The binder studied here, a nanobody, covers a patch of helices, strands and loops on a 4'-phosphopantetheinyl transferase domain-containing protein from Umbelopsis. The surface mixes arginines and acidic residues with small hydrophobic spots. Every structure and binding outcome below is computed, and none is measured.

Target sequence: MLLGIGVDIVHLPRIAKILTRRQNNCHLLCRRILSSKEQADFQARFPNAVKSNHTEADPNVVRFLATCWSIKEAMYKAMYPERKLTWKEVTVDRIAGGKPRAILAGQDKSIHTHISVSHDGDYAVAYAVIEKL

Starting nanobody: QVKLQESGGGLVQPGESLTLSCAVSVRGFSKYFVGWYRQAPGKQREMVASIMTESIIYYLDSVKGRFTVSRDNTKNTVKLQMNSLKPEDTAIYYCNAGPLDPADDRNYWGQGTQVTVSS

Computed backbone of the complex, before any changes:
């Protein structure tokens, strides 16, 4: 049974601007939108990006955060209004071959999520399809 | 698969200029972000300049106005023009590239080229 479909489009310059606008913006954004597992992965990959006076817009960091942001927004739209997901209820990781997937908290193994992402120019897009088997 | 080859490093005097070049062997180069990083002995690697998209170009504060990053998508090259070089610019400079496509989280590094500005 299809529970919902969501799509989100992210303008990459907006993410880059958030990261560079003020000191600690990368750290604060990570704390706001990433689950604990994602924060650990982010820190392992980008140890300098979380420092308190970092204002750099590293393309690798922008790509990571834009991907997480767009997937979580797509997931939210797929479940809204029946379930209002929080940022922390969704964990984005990657399977073999690098394809992103979204793991939803709540342990209902009948809920399956399907993610697709793409990019063109200044935009990234994420699609989420959520079904109950 | 994806290979990056830097060139153009060397020994220069303060105030002189160098141009670093990076050849990037990849299909669809225009869909890759590119950048230059540097690492001095005993220091952490730092991003010097990058082009994520035409709208997102970054420069480290200490090099703004002196360094210019550019790319040529027909030749698959990235350049770093370094003007008014200072002894503190001495480092190994690395080319970096990765796909913009969020379905792919890889990035690639060159071997580095030494830039030495005499004191």
């Amino acid at each position: 049974m299809l529970l919902g479909i969501g799509v989100d489009i992210v303008h990459l310059p907006r993410i880059a601007k958030i990261l560079t606008r003020r000191q600690n913006n990368c750290h604060l954004l990570c704390r706001r939108i990433l689950s604990s597992k994602e924060q650990a992965d982010f820190q392992a990959r980008f140890p300098n990006a979380v420092k308190s006076n970092h204002t750099e817009a590293d393309p690798n960091v922008v790509r990571f955060l834009a991907t997480c942001w767009s997937i979580k927004e797509a997931m939210y739209k797929a479940m809204y209004p029946e379930r209002k997901l929080t940022w922390k209820e969704v964990t984005v990781d990657r399977i073999a071959g690098g394809k992103p997937r979204a793991i939803l908290a709540g342990q209902d193994k009948s809920i399956h999520t399907h993610i697709s992402v793409s990019h063109d120019g200044d935009y990234a897009v994420a699609y989420a399809v959520i079904e109950k088997l | 698969q994806v290979k990056l080859q830097e060139s153009g490093g060397g020994l220069v005097q303060p105030g002189e200029s160098l141009t670093l070049s990076c050849a990037v062997s990849v299909r669809g180069f225009s869909k890759y972000f590119v950048g230059w990083y540097r690492q001095a002995p005993g220091k952490q690697r730092e991003m010097v300049a990058s082009i994520m998209t035409e709208s997102i170009i970054y420069y480290l504060d200490s090099v703004k106005g002196r360094f210019t990053v550019s790319r040529d998508n027909t030749k698959n090259t990235v350049k770093l023009q370094m003007n008014s070089l200072k002894p503190e610019d001495t480092a190994i400079y690395y080319c970096n590239a990765g796909p913009l496509d969020p379905a792919d989280d890889r990035n690639y590094w060159g071997q580095g080229t030494q830039v030495t500005v005499s004191s």

Numbering runs sequentially along each chain, without an antibody scheme. Each trial makes one or more swaps in the incumbent, the best design so far, and is compared with it.

## Trial 1: D105T

The binder's Asp105, in CDR3, forms salt bridges with the target's Arg45 and Arg94 and a backbone hydrogen bond to Arg63. With D105T, the design ranks far worse. No reliable pose emerges, probably because neutral threonine cannot pair with the arginines as a carboxylate does.

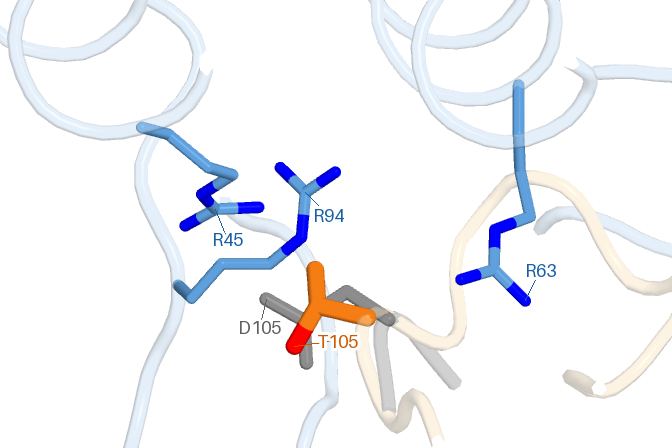
D105T beside target Arg45, Arg63 and Arg94, with the old side chain gray, the new one orange and target residues blue. Dashes in these pictures mark polar contacts in a single prediction; some don't hold up in repeat predictions, and the text doesn't count them.

## Trial 2: Y58P and A103D

Y58P replaces a CDR2 tyrosine resting against the target's Glu56, while A103D replaces a CDR3 alanine that grazes the target around Arg94 and Lys99. The pair ranks better and becomes the incumbent. Both new residues make only glancing contacts, and the binder's Met52 shifts toward target Leu12 and Pro13. Aspartate may suit its basic surroundings, but neither swap can be credited alone.

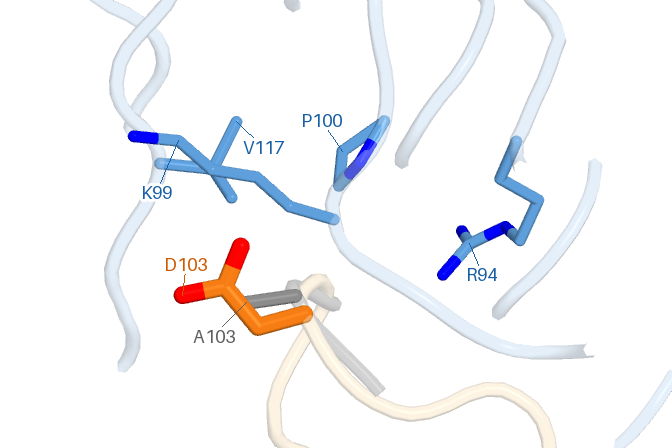
A103D with target Arg94, Lys99, Pro100 and Val117.

## Trial 3: D101W, D103N and D104L

D101W, D103N and D104L remove three CDR3 aspartates, which respectively lie against the target's His119, brush its Lys99 region and hydrogen-bond through the backbone to Arg63. The variant is predicted to bind more weakly. Leu104 keeps the backbone bond, but Trp101 scarcely reaches His119, and the binder's Pro102 and Asp105 each lose a backbone bond. Shedding negative charge beside a basic surface may be responsible.

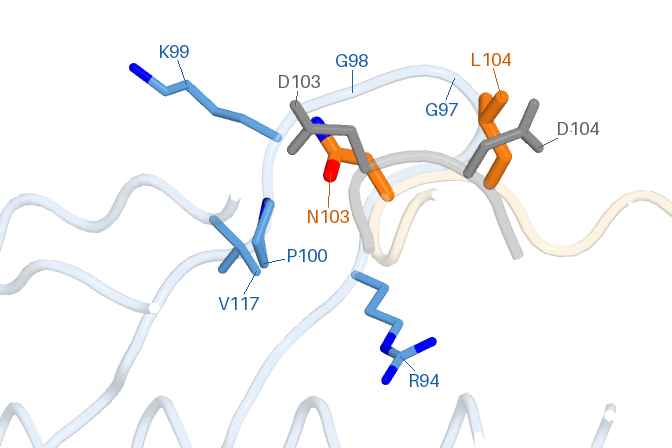
D103N and D104L with target Arg94, Gly97 to Pro100, and Val117.

## Trial 4: I56L

I56L changes a CDR2 isoleucine that has no persistent target contact in the incumbent. The swap comes out ahead in the prediction and is kept. Leu56 settles against the target's Leu12, Pro13 and Ala16, suggesting that branching farther from the backbone fits this hydrophobic helical patch better.

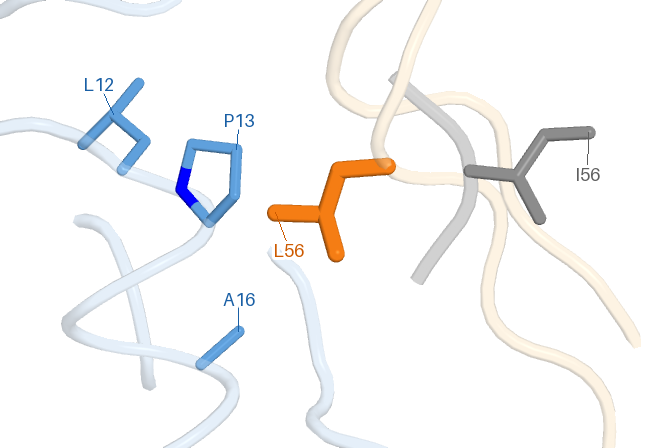
I56L with target Leu12, Pro13 and Ala16.

## Trial 5: T53S, R106G and N107S

T53S in CDR2 alters a hydrogen-bond partner of the target's Asp122. In CDR3, R106G replaces a residue whose backbone bonds to target Arg63, and N107S one that bonds to Asn60. Together they are expected to make a stronger binder, and all are carried forward. The smaller residues preserve all three bonds. Removing a positive charge near Arg63 may help, though the contributions cannot be separated.

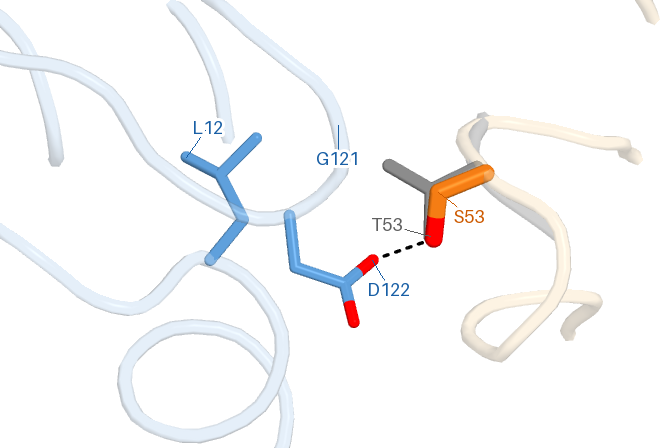
T53S with target Leu12, Gly121 and Asp122.

## Trial 6: D103V

The binder's Asp103 now shares a backbone-to-backbone hydrogen bond with the target's Lys99 and leans on Val117. D103V ranks about the same, so the incumbent stays. Valine makes a backbone bond to target Arg94 instead, which suggests that charge is dispensable at this position.

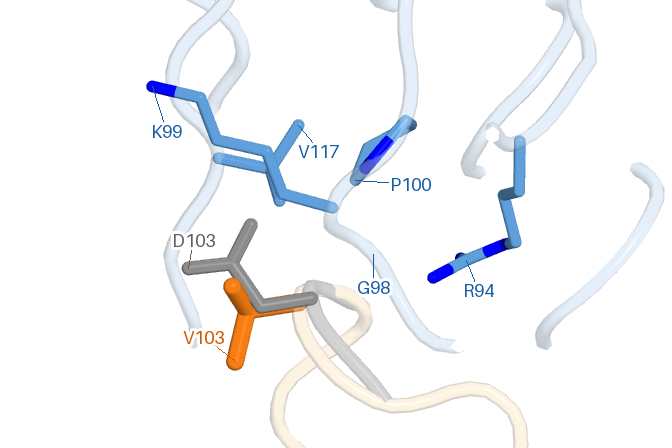
D103V with target Arg94, Gly98, Lys99, Pro100 and Val117.

## Trial 7: S55G and G98N

S55G removes a CDR2 hydroxyl from a residue bonded to the target's Asp122, and G98N enlarges a CDR3 glycine in marginal contact with target Arg63. The result falls far behind in the prediction. The binder cannot be placed with confidence, and either the lost hydrogen bond or crowding in CDR3 could be the cause.

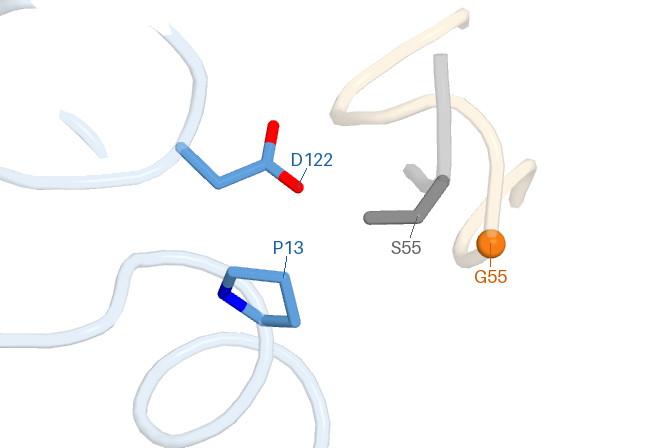
S55G with target Pro13 and Asp122.

## Trial 8: P102V, G106L and S107A

P102V replaces a CDR3 proline nestled against the target's Thr67, Val117 and Ser118, with a backbone bond to Arg94. G106L and S107A change residues bonded to target Arg63 and Asn60, respectively. This combination is predicted to bind far more weakly. Leu106 retains its backbone bond, but Val102 has no lasting contact and Ala107 cannot make serine's hydrogen bond. CDR3 appears to loosen at several points.

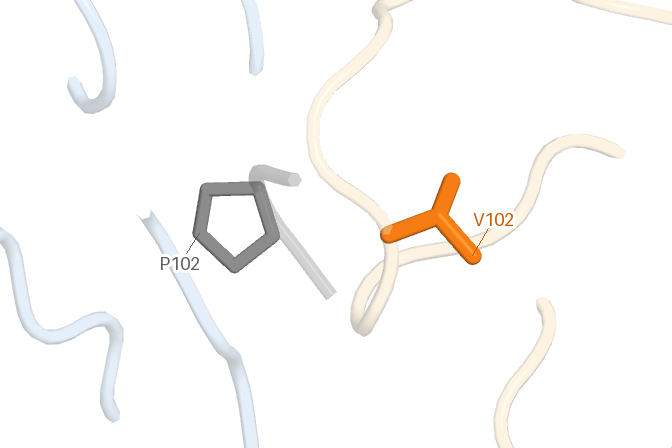
P102V, with the old binder laid onto the new pose and no target residue close enough to draw.

## Trial 9: D104L

D104L, now alone, changes the CDR3 aspartate whose backbone bonds to the target's Arg63. It is predicted to destabilize the complex. Leucine keeps that bond and adds one to Arg94, while the binder's Asp105 loses its backbone bond to target Arg45. Aspartate's charge may matter near these arginines even without a salt bridge.

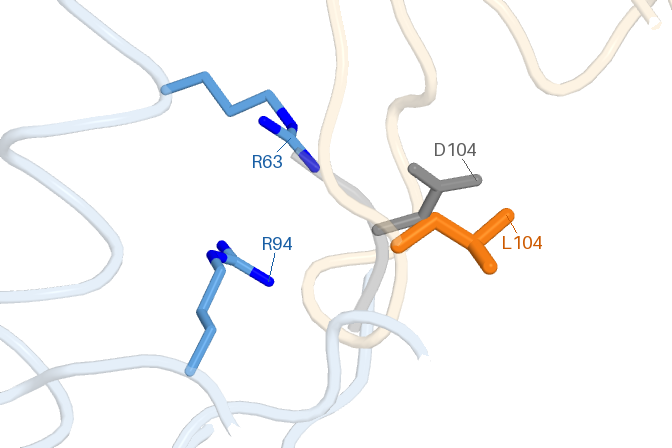
D104L with target Arg63 and Arg94.

## Trial 10: L100T

The binder's Leu100, in CDR3, rests on the target's His119. L100T is expected to give a much weaker binder. Threonine still meets His119, but the binder's Pro102 leaves target Thr67 and Asp103 leaves Val117. The larger, nonpolar leucine may help seat the whole loop.

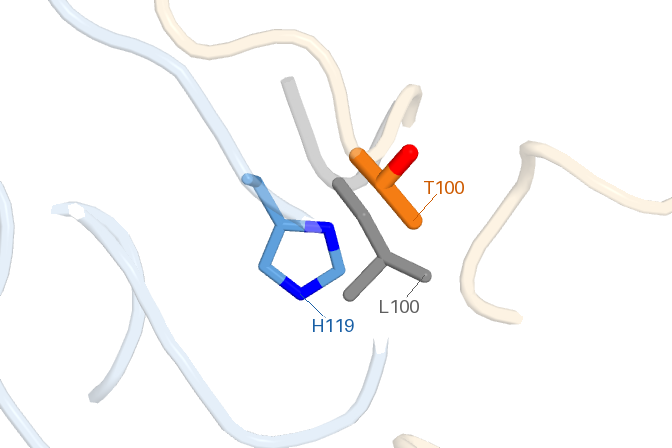
L100T with target His119.

## Trial 11: S50M, L56P and P99A

In CDR2, S50M replaces a serine against the target's Pro59, and L56P the leucine on its Leu12 and Ala16. P99A changes a CDR3 proline whose backbone bonds to target Arg63. The variant ranks far worse. With no dependable pose, the cause is uncertain, though adding one proline and removing another could reshape both loops.

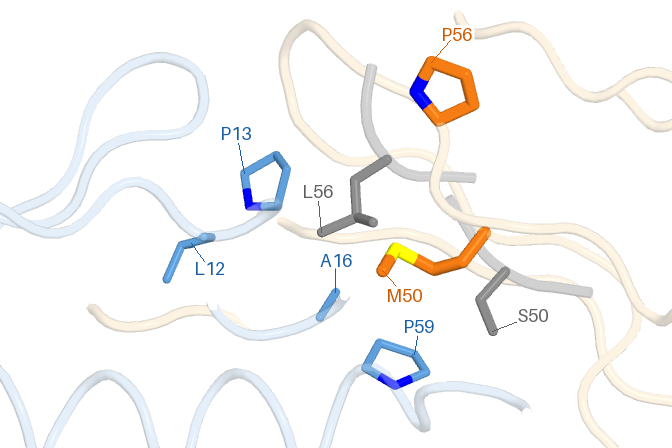
L56P and S50M with target Leu12, Pro13, Ala16 and Pro59.

## Trial 12: F33I, S53T and D104E

F33I replaces the CDR1 ring covering the target's Pro59, Asn60 and Arg63. S53T and D104E enlarge residues bonded to target Asp122 and Arg63, respectively. The design comes out behind in the prediction. Both bonds survive, but Ile33 no longer reaches Asn60, and the binder's Asp103 loses its bond to target Lys99. Reduced coverage of the helix is one possible explanation.

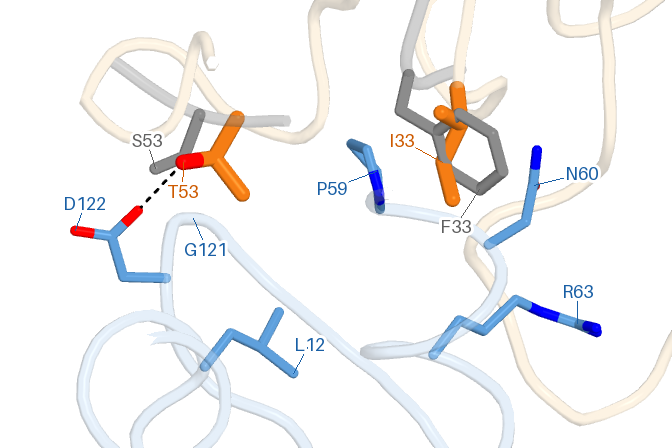
F33I and S53T with target Leu12, Pro59, Asn60, Arg63, Gly121 and Asp122.

## Trial 13: S50Y

S50Y puts an aromatic ring where the CDR2 serine meets the target's Pro59. It is predicted to destabilize the complex severely. Tyrosine still touches Pro59, but the binder's Phe33 loses both that residue and Asn60. The site seems too cramped for a large side chain, which would also fit S50M in trial 11.

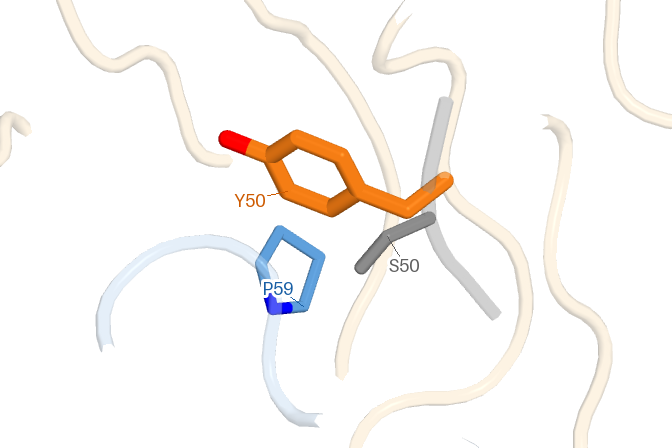
S50Y with target Pro59.

## Trial 14: G106Y

The binder's Gly106 bonds through its backbone to the target's Arg63. With G106Y, binding is predicted to be far weaker. That bond persists, while the binder's Asp103 and Asp105 lose packing against target Val117 and Arg45, respectively. Size alone is an incomplete explanation, since arginine once occupied this position. Tyrosine, and perhaps leucine earlier, may be harder to accommodate than that flexible chain.

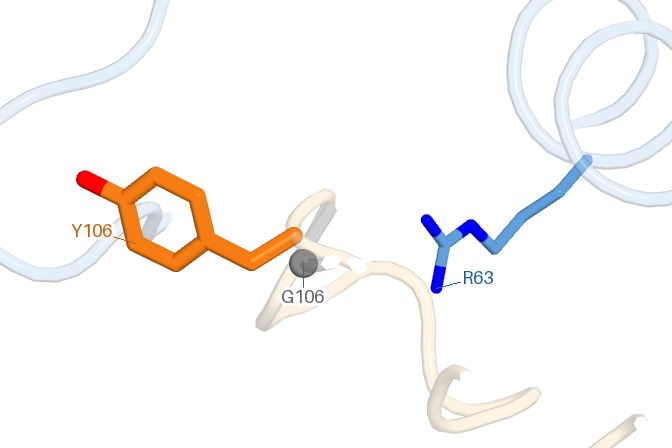
G106Y with target Arg63.

## Trial 15: P102V

P102V, now alone, replaces the CDR3 proline lying against the target's Thr67, Val117 and Ser118. The design ranks far worse. Valine only skims Val117, and the binder's Asp103 and Asp104 lose their backbone bonds, although Asp103 gains a salt bridge to target Lys99. Proline probably both fills this spot and shapes the loop, so its loss could by itself explain trial 8.

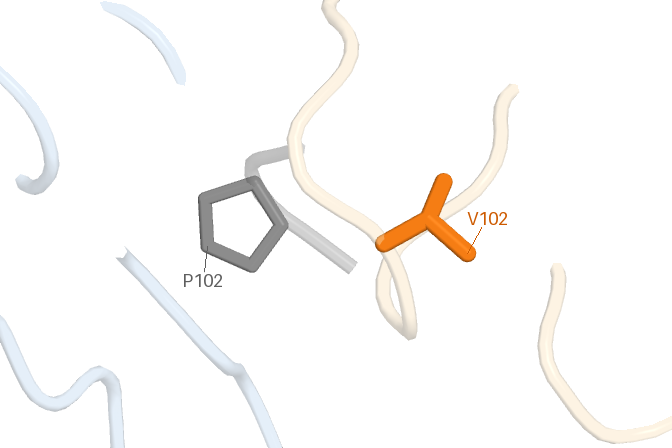
P102V alone, with the old binder laid onto the new pose and no target residue near enough to show.

## Trial 16: M52E, S55Y and D101L

In CDR2, M52E replaces a methionine lying on the target's Pro59, Val62 and Arg63, and S55Y a serine bonded to its Asp122. D101L changes a CDR3 aspartate that brushes target Val117 to His119. A far weaker binder is expected. No convincing pose is found. Placing a charge against proline and valine is plausibly costly, but no swap is isolated.

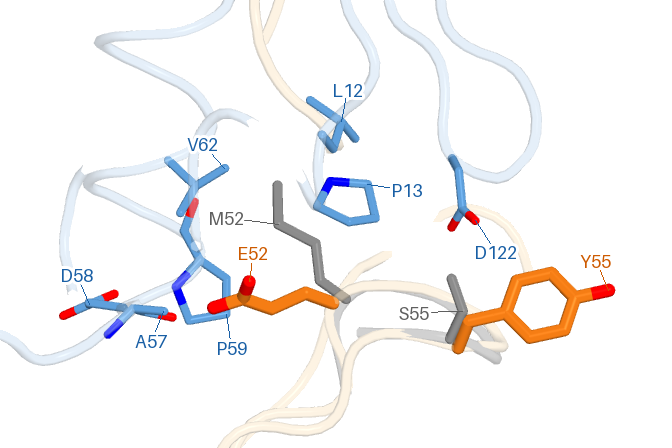
M52E and S55Y, with the variant laid onto the earlier design's pose, beside target Leu12, Pro13, Ala57, Asp58, Pro59, Val62 and Asp122.

## What the target favors

The best design is the incumbent from trial 5, carrying T53S, I56L, Y58P, A103D, R106G and N107S. It ranks far better than the start, and its interface is predicted with confidence.

Final nanobody: QVKLQESGGGLVQPGESLTLSCAVSVRGFSKYFVGWYRQAPGKQREMVASIMSESLIPYLDSVKGRFTVSRDNTKNTVKLQMNSLKPEDTAIYYCNAGPLDPDDDGSYWGQGTQVTVSS

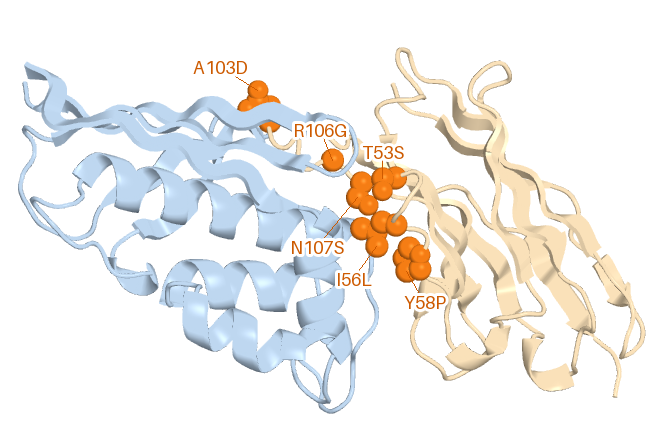
The final complex, with the target pale blue, the binder pale orange and side chains that differ from the start as orange spheres.

The predictions favor a CDR3 that offers backbone hydrogen bonds to the target's Arg63 and a carboxylate, Asp105, to its Arg45 and Arg94. That loop does best with leucine at 100, proline at 102, aspartate at 104 and glycine at 106, while 103 accepts aspartate or valine.

Elsewhere they favor the binder's Leu56 on the target's hydrophobic Leu12 and Ala16, and a small residue at 50 beside target Pro59. The best design also keeps Phe33 and Met52 over the Pro59 helix, serines 53 and 55 bonded to target Asp122, and Ser107 bonded to target Asn60, though these positions were changed only in combination.

The changes to avoid, on these predictions, are neutralizing binder position 104 or 105, placing tyrosine at 50 or 106, and giving up Leu100 or Pro102. A swap that preserves its own contact can still dislodge those of its neighbors.